Client: The target is the addiction module toxin RelE from Bacillales: MSQDRYKIRFDKKAQREYDKLDGSVKGHVNKGLAKLRIRADTLGKELENKRNMKLHGCKELKFKGSGIRVIYRITGRTEDELEIVMILGVGDRDEDKAFKDASNRLADFLKNLEN

The starting antibody Fv is: VH: EVKLHQSGAELVNPGASVKISCKAPGYIYLFDGMEWVKQRPGHGLEWIGEIFPKVGLINYNEKFKDKATFTADTSSNTAYMQLSSLTSDDSAVYYCAKGLLKYWGQGTTVTVSS VL: DIELTQSPSSMYASLGERVTITCKASQDIYKVVNWFQQKPGKSPKTLIYHASKLADGVPSRFSGSGSGQDYSLIISSLEFEDMGIYYCLQLGDTPWTFGGGTKLELK

The predicted pose of the binder on its target:
């Protein structure tokens, strides 16, 4: 079996945010994402619900030099039985926007699992 | 089952460079990568670094950042490690590995002549 | 860098003996520990991953345990084919690092 514990997948909008990162910042973010393949459960900071934003069960990585954050949730499994790390948001120093976007995308993701 | 095939043994002069190849299954997912490891008698195993061709990420162990250079050709499913400015300390067996050090190539012996 | 201290560095053991090899990390490595065996002239072979999970095709006499900084590889009843060098590897944080190895020889 793979020694990875987690498979990284992106919400479509989060993918576009990731693609827009400049090269130096993207490099730092990529190193963090690579670590999530192994330690997604222990690496990121747990997020709590805030007014109008349901983030319970989500985690964040912060990249101090750039102010970028990656918001993610461990959910679902692949056909290979690896747990899935769903990347729900990438970038944006505006904390409120990043959390709101991640919360909306989580809601959409959960709806699609029921389908 | 992942099968990795490395290039053959190298006998090289001090100060020269050598390029080791490792052919593997393709790079399908964003974080499919290749790891490189050095083994010398009496010095155990050392992780040199890793390359993730699809994202363009290369992580070097700081110890090797001025010694090793990773490249890859995704169209031929081949990863490369170039070792520069060779000295006797670079004489070793070098492995490529995949699946986060789960599948190992057969090793490539590099001998730097005195 | 996370240092792995592997003990013993070498040992002699008899067929049928229970063998324990230890690996101590300089910090928590969250059970992301692999064990592998290397025979002379061969590539390393993964035995145990994630501290305690047996790799495919590995005999059940091999097992692993541990948490935090302290991990062990156990061979419940040594067989002749188990001779070789054993290494632990941490994947808790980069750079990935290996233990110094344990050479296991028949008494």
């Amino acid at each position: 079996m793979s020694q990875d514990r987690y498979k990284i997948r992106f919400d479509k909008k989060a993918q576009r945010e990731y693609d827009k990162l400049d090269g130096s910042v993207k490099g730092h973010v990529n190193k963090g994402l690579a670590k999530l393949r192994i330690r997604a459960d222990t690496l990121g900071k747990e997020l709590e619900n805030k007014r109008n934003m349901k983030l319970h069960g989500c985690k964040e990585l912060k990249f101090k030099g750039s102010g970028i954050r990656v918001i993610y949730r461990i959910t679902g499994r692949t056909e290979d039985e690896l747990e899935i790390v769903m990347i729900l948001g990438v970038g944006d120093r505006d904390e409120d926007k990043a959390f709101k976007d991640a919360s909306n995308r989580l809601a959409d993701f959960l709806k699609n699992l029921e389908n | 089952e992942v099968k990795l095939h490395q290039s053959g043994a190298e006998l090289v002069n001090p100060g020269a460079s050598v390029k080791i190849s490792c052919k593997a299954p393709g790079y399908i997912y964003l974080f499919d990568g290749m790891e490189w490891v050095k083994q010398r008698p009496g010095h155990g195993l050392e992780w040199i670094g890793e390359i993730f061709p699809k994202v363009g990420l290369i992580n070097y162990n700081e110890k090797f950042k001025d010694k090793a250079t990773f490249t890859a050709d995704t169209s031929s499913n081949t990863a490369y490690m170039q070792l520069s400015s060779l000295t006797s300390d670079d004489s070793a067996v070098y492995y490529c590995a995949k699946g986060l050090l789960k599948y190992w190539g057969q090793g490539t012996t590099v001998t730097v002549s005195s | 860098d996370i240092e792995l201290t592997q003990s013993p560095s070498s040992m002699y053991a008899s067929l049928g003996e229970r063998v324990t090899i230890t690996c101590k990390a300089s910090q928590d490595i969250y059970k992301v520990v692999n064990w592998f065996q290397q025979k002379p002239g061969k590539s390393p072979k993964t035995l145990i991953y994630h501290a305690s999970k047996l790799a495919d095709g590995v005999p059940s006499r091999f097992s692993g345990s541990g948490s935090g900084q302290d991990y062990s590889l156990i061979i419940s009843s040594l067989e002749f084919e188990d001779m070789g060098i054993y290494y632990c590897l941490q994947l808790g944080d980069t750079p990935w690092t290996f233990g110094g190895g344990t050479k296991l020889e028949l008494k």

Consultant: Every structure and effect discussed here comes from computation, not experiment.

Client: Numbering each chain sequentially, with H: for heavy, L: for light and no prefix for the target, tell me whether the H:Leu100Thr, L:Gly92Ser mutant gains or loses predicted affinity.

Consultant: Neither; predicted affinity is about unchanged. In CDR-H3, threonine keeps the backbone hydrogen bond to Gln3 but trades packing on Ile38 for hydrogen bonds to Asp4 and Arg37. The CDR-L3 serine adds a hydrogen bond to Arg39. The new bonds may only offset the lost packing and displaced water. The starting design remains the current lead.

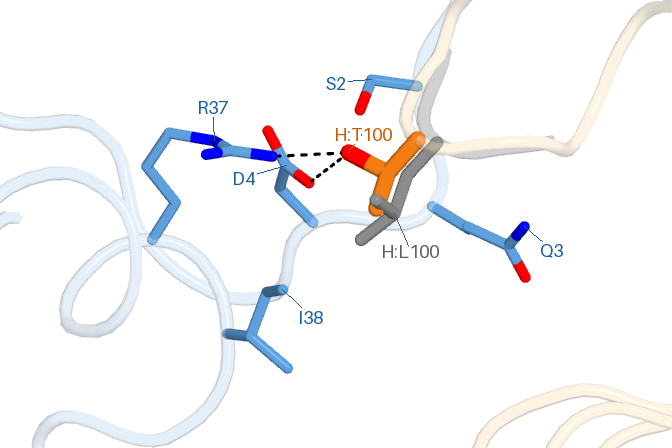
H:Leu100Thr, old side chain gray and new orange, with target residues including Gln3, Asp4, Arg37 and Ile38 in blue. These views use one predicted model apiece and draw its polar contacts as dashes; some don't hold up in repeat predictions, and the text doesn't count them.

Client: Is predicted binding better after H:Phe31Trp and H:Leu100Met, or not?

Consultant: It's predicted to be far worse. H:Phe31, in CDR-H1, packs against Ile8, Leu33, Ala34 and Arg37, and H:Leu100 against Ile38. Tryptophan may be too bulky, but the mutant has no reliable docked structure, so neither mutation can be singled out.

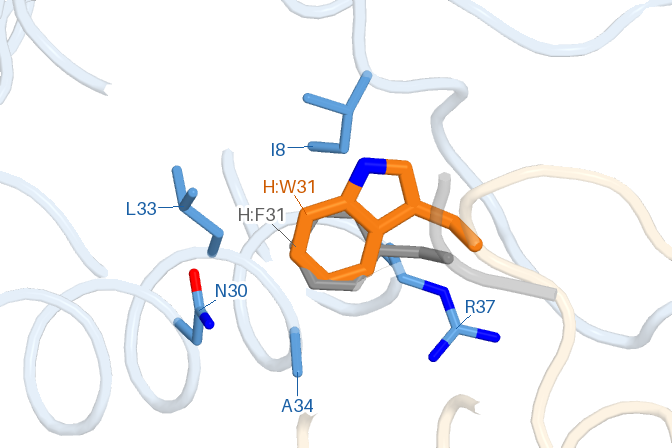
H:Phe31Trp with target Ile8, Leu33, Ala34 and Arg37.

Client: If we swap in H:Phe52Lys and H:Gly99Asp, is the binder expected to hold on any differently?

Consultant: Yes, its predicted hold is much weaker, and its placement becomes uncertain. H:Phe52, in CDR-H2, lies against Ala34 and Arg37, so lysine could put like charges together. Aspartate adds bulk and charge where glycine just grazes Gln3. Either could contribute.

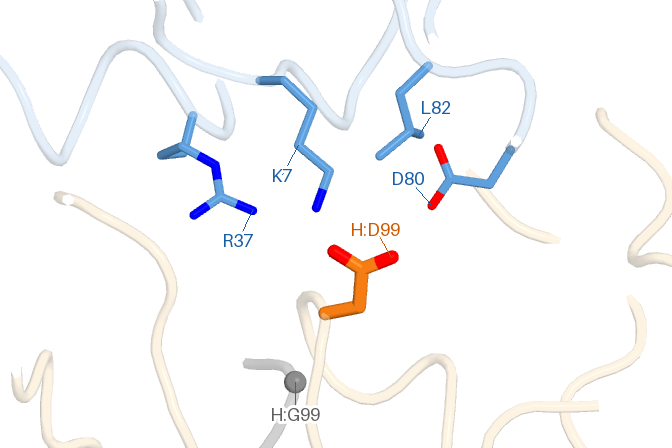
H:Gly99Asp with target Lys7, Arg37, Asp80 and Leu82.

Client: Does H:Phe52Leu render the binder less effective in the predictions?

Consultant: No, it's predicted to bind more effectively. Leucine leaves Ala34 but still packs on Arg37, and the binder repositions. H:Val55 gains Phe10, H:Leu57 gains Leu33, and the H:Ile58 backbone hydrogen-bonds to Asn30. Meanwhile H:Leu30 leaves Phe10, and H:Phe31 leaves Ile8 and Leu33. A smaller nonpolar side chain seems to let CDR-H2 settle closer. This becomes the current lead.

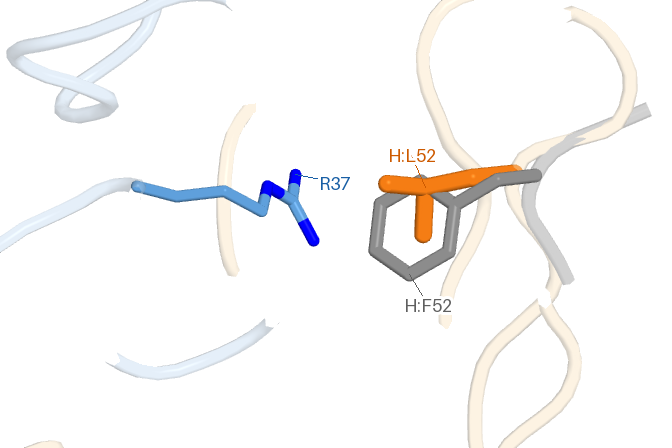
H:Phe52Leu with target Arg37, the old binder overlaid on the new pose.

Client: Classify the predicted effect of H:Tyr29Phe on binding as increased, decreased or unchanged.

Consultant: Essentially unchanged in the model. Neither ring makes lasting contact with the target from this CDR-H1 position, which probably makes the hydroxyl dispensable. The current lead keeps tyrosine.

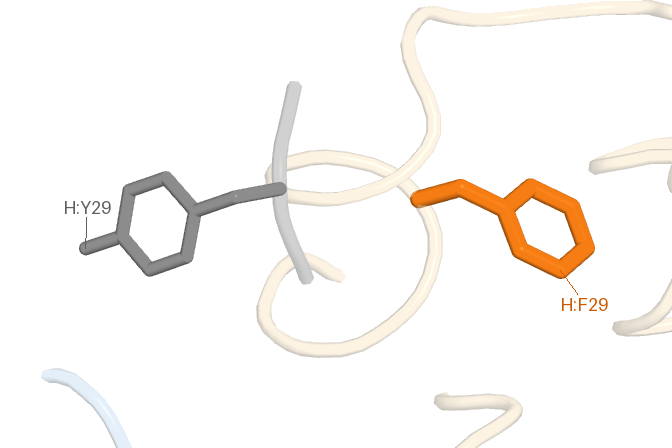
H:Tyr29Phe, the old binder overlaid on the new pose, with no target residue close enough to draw.

Client: How's predicted binding affected by H:Asp32Ser, L:Tyr30Phe and L:Val32Leu?

Consultant: Negatively, the model says, so we keep the current lead. Serine gives up H:Asp32's salt bridge to Lys7 and only brushes Asp4 and Arg37. In CDR-L1, both replacements still pack on Arg39, and leucine retains Ile38. The H:Gly99 backbone bond to Gln3 and H:Tyr103's packing on Met1 also disappear. The salt bridge is a plausible cause, though it isn't isolated.

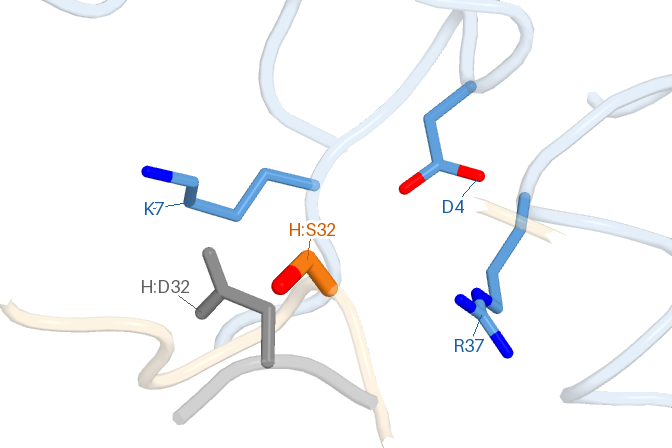
H:Asp32Ser with target Asp4, Lys7 and Arg37.

Client: Does the H:Gly33Ala, L:Val32Ala mutant gain or lose predicted affinity?

Consultant: It gains predicted affinity and becomes the current lead. H:Ala33 brings a methyl just within reach of Arg37, while L:Ala32 only skims Ile38, where valine packs on both Ile38 and Arg39. H:Leu52 and H:Leu100 lose Arg37, and H:Lys102 loses Met1. These contacts don't explain the gain, though replacing glycine can steady a backbone.

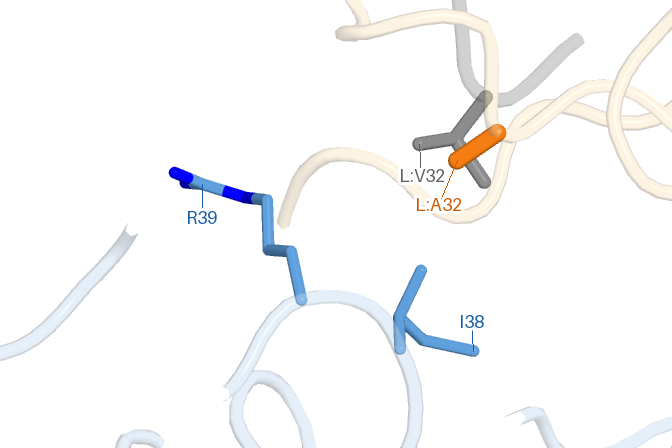
L:Val32Ala with target Ile38 and Arg39.

Client: Is predicted binding better after H:Gly56Arg and L:Asp93Leu?

Consultant: No, the prediction is much worse. Leucine removes CDR-L3's salt bridge and packing with Lys35, and arginine finds no stable partner where H:Gly56 grazes Tyr18. The binder shifts, and H:Asn59 loses Asn30, although H:Leu52 regains Arg37. Removing an acid and adding a base probably suits this lysine- and arginine-rich surface poorly.

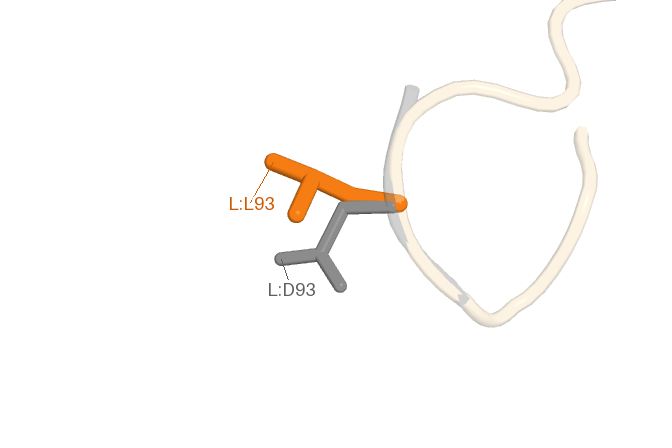
L:Asp93Leu, the old binder overlaid on the new pose, with no target residue near enough to show.

Client: With L:Tyr30Asn, L:Leu91Arg and L:Gly92Ser, does the modelled hold change?

Consultant: Yes, the binder is predicted to lose much of its hold. Asparagine abandons the tyrosine's packing on Arg39 and scarcely reaches Thr42, while serine keeps the backbone bond to Arg39. L:Arg91 packs on Ile38 as leucine does, but brings positive charge near Arg37, whose salt bridge with H:Glu35 disappears. Repulsion and the missing ring are both suspects.

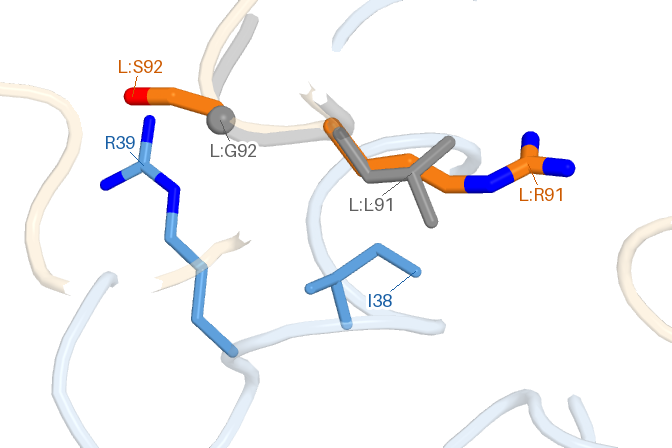
L:Gly92Ser and L:Leu91Arg with target Ile38 and Arg39.

Client: Is L:Trp96Tyr expected to make the binder less effective?

Consultant: No, it's expected to bind more effectively, and it becomes the current lead. This CDR-L3 tryptophan packs on Ala34, whereas tyrosine hydrogen-bonds to Arg37. H:Val55 gains Tyr18, and L:Ala32 takes over packing on Ile38 from L:Leu91. A slimmer ring with a polar tip may fit better beside the arginine.

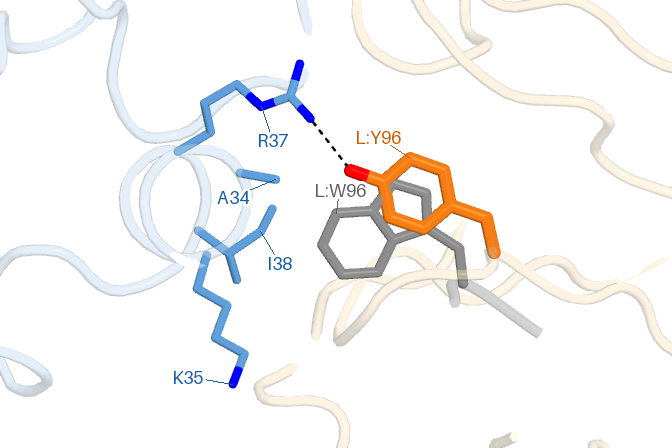
L:Trp96Tyr with target Ala34, Lys35, Arg37 and Ile38.

Client: Would you classify predicted binding with L:Thr94Arg as increased, decreased or unchanged?

Consultant: Sharply decreased in the prediction, with no dependable bound structure. The threonine, also in CDR-L3, lightly touches Lys31 and Ala34. A long, positive side chain probably meets crowding or repulsion at this basic helix.

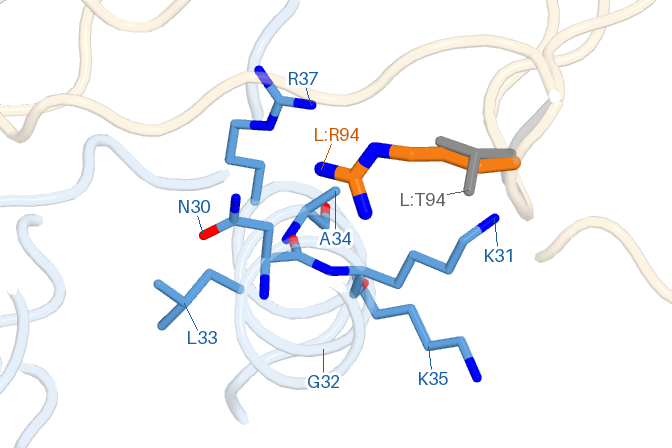
L:Thr94Arg overlaid on the earlier design's pose, with target Lys31, Ala34, Lys35 and Arg37.

Client: How's predicted binding affected by H:Lys102Leu, L:Leu91Ser and L:Asp93Glu?

Consultant: Positively in the model, making this the current lead. H:Lys102 has no persistent contact by now, whereas leucine packs along Met1, Ser2 and Gln3. The longer L:Glu93 packs on Lys35, which aspartate now only grazes, and L:Ser91 stays marginal near Gln3 and Ile38. H:Gly99 regains its backbone bond to Gln3, L:Tyr49 reaches Ser2, and H:Val55 exchanges Tyr18 for Gln15. L:Tyr96 loses its bond to Arg37, so that bond appears dispensable. Better packing on the target's N-terminus may help, but the three mutations share the credit.

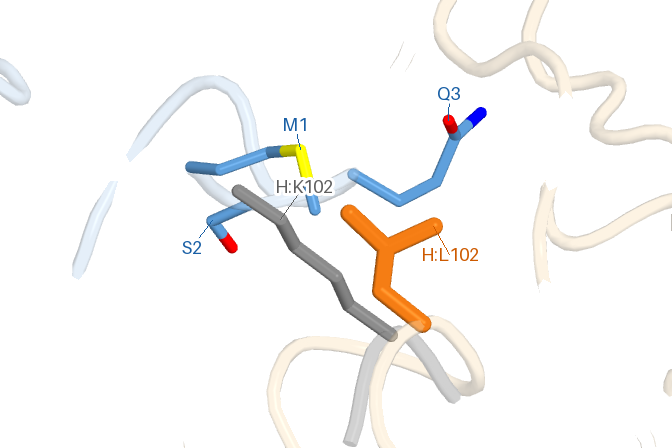
H:Lys102Leu with target Met1, Ser2 and Gln3.

Client: Tell me whether L:Tyr30Phe alone gains or loses predicted affinity.

Consultant: It loses predicted affinity, so tyrosine stays. Both rings pack on Arg39, so the local contacts don't explain why. Farther away, H:Phe31 moves from Arg9 to Lys7, L:Asn34 bonds to Gln3, H:Val55 loses Gln15 and H:Leu102 loses Gln3. This mutation may also have contributed to the predicted loss when combined with H:Asp32Ser and L:Val32Leu.

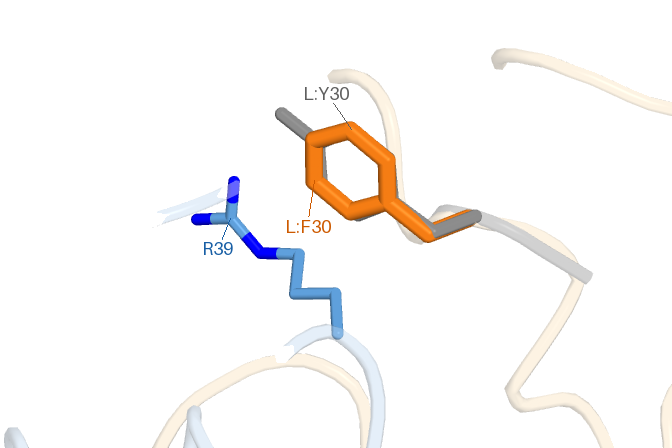
L:Tyr30Phe with target Arg39.

Client: Is predicted binding better after H:Tyr103Pro, or not?

Consultant: Not better; it's predicted to be worse. This CDR-H3 tyrosine packs on Met1 and hydrogen-bonds to its backbone, and proline does neither. H:Leu100 loses Asp4, H:Leu102 loses Ser2 and H:Val55 loses Gln15, though H:Leu52 recovers Arg37. Proline's rigid backbone may also distort the loop.

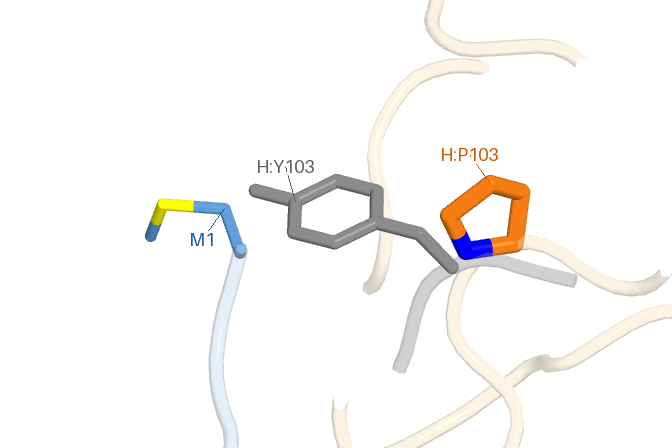
H:Tyr103Pro with target Met1.

Client: If we swap in L:Lys31Asn, L:Thr94Asp and L:Tyr96Trp, is the predicted hold any different?

Consultant: Yes, the modelled hold is far weaker. Asparagine loses the lysine's faint contacts with Gln3 and Arg5, and aspartate loses the threonine's with Lys31 and Ala34. Tryptophan packs on Ile38, where tyrosine skims Ala34 and Arg37. The binder shifts, taking H:Phe31 from Arg9 to Ile8, Phe10 and Leu33, and breaking the salt bridges from H:Asp32 to Lys7 and H:Glu35 to Arg37. The extra hydrophobic packing apparently can't compensate.

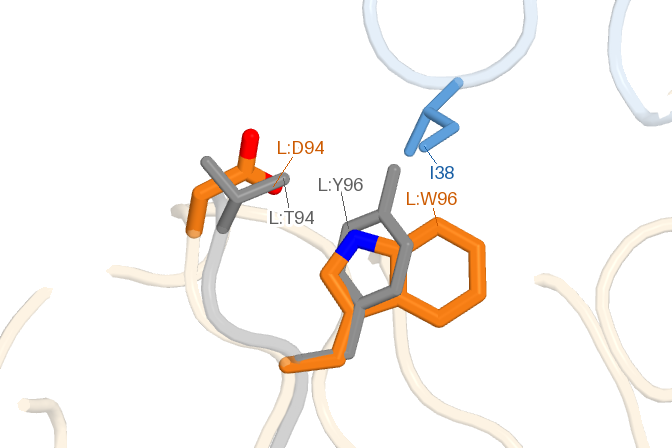
L:Tyr96Trp and L:Thr94Asp with target Ile38, the old binder overlaid on the new pose.

Client: Does H:Leu52Lys render the binder less effective, as modelled?

Consultant: Yes, it's predicted to be much less effective, with no trustworthy docking. Leucine only grazes Ile8 here, yet lysine would probably bury a charge near hydrophobic residues and Arg37. That could also account for the earlier mutant with lysine here.

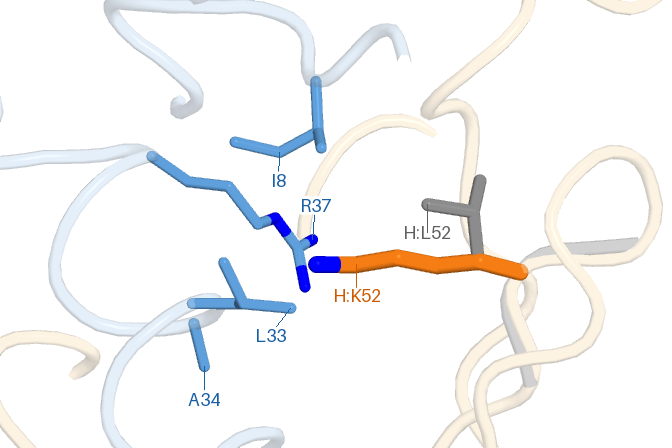
H:Leu52Lys overlaid on the earlier design's pose, with target Ile8, Leu33, Ala34 and Arg37.

Client: Classify the predicted effect of H:Gly56Thr, H:Gly99Ser and H:Tyr103Gln on binding.

Consultant: Greatly decreased, by prediction. Threonine hydrogen-bonds to Gln15 and Asp19, where glycine only brushes Tyr18; H:Leu57 gains Tyr18, and L:Asn34 bonds to Gln3. But serine loses H:Gly99's backbone bond to Gln3, glutamine loses the tyrosine's contacts with Met1, L:Tyr49 leaves Ser2 and H:Val55 leaves Gln15. Disruption around the target's N-terminus plausibly outweighs the new bonds.

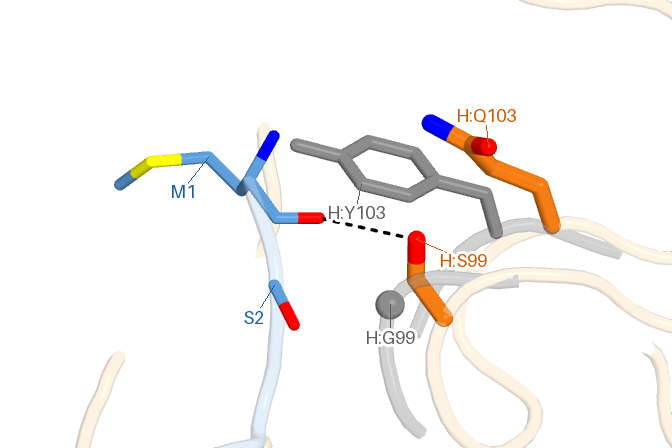
H:Gly99Ser and H:Tyr103Gln with target Met1 and Ser2.

Client: Which design comes out best overall?

Consultant: The current lead, carrying H:Gly33Ala, H:Phe52Leu, H:Lys102Leu, L:Val32Ala, L:Leu91Ser, L:Asp93Glu and L:Trp96Tyr. It is predicted to bind far better than the start, with a confidently modelled interface. Its sequence is: VH: EVKLHQSGAELVNPGASVKISCKAPGYIYLFDAMEWVKQRPGHGLEWIGEILPKVGLINYNEKFKDKATFTADTSSNTAYMQLSSLTSDDSAVYYCAKGLLLYWGQGTTVTVSS VL: DIELTQSPSSMYASLGERVTITCKASQDIYKAVNWFQQKPGKSPKTLIYHASKLADGVPSRFSGSGSGQDYSLIISSLEFEDMGIYYCLQSGETPYTFGGGTKLELK

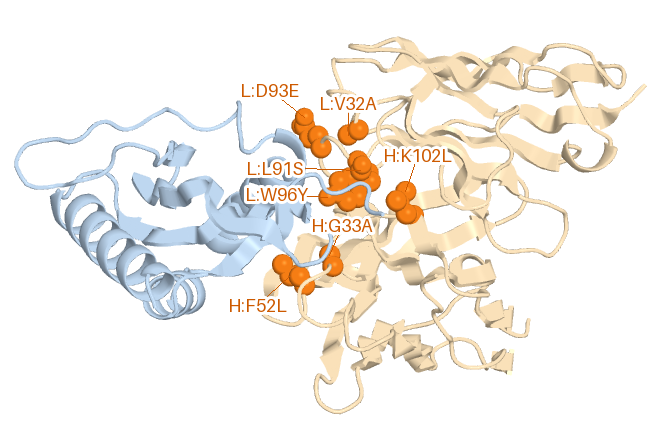
The whole final complex, target pale blue and binder pale orange, with side chains that differ from the start as orange spheres.

Client: So what does this target want from a binder?

Consultant: The predictions favor acids facing its basic residues: H:Asp32 at Lys7, H:Glu35 and H:Glu50 at Arg37, and L:Glu93 against Lys35. They favor covering Met1 through Asp4 with H:Leu100, H:Leu102, H:Tyr103 and L:Tyr49, while H:Gly99 and L:His50 supply backbone hydrogen bonds. In CDR-H2, they favor leucine at H:52, aliphatic packing by H:Val55 on Phe10 and Gln15 and by H:Leu57 on Leu33, and bonds from H:Ile58 and H:Asn59 to Asn30. Tyrosine is preferred at L:30, against Arg39, and at L:96, while alanine suffices at L:32 beside Ile38.

They argue against new positive charge at H:52 and L:94, and probably L:91, and against removing H:Tyr103's ring. Replacing H:Gly56 or H:Gly99 looks risky, although those changes appear only in combinations. Extra hydrogen bonds alone don't guarantee better predicted binding.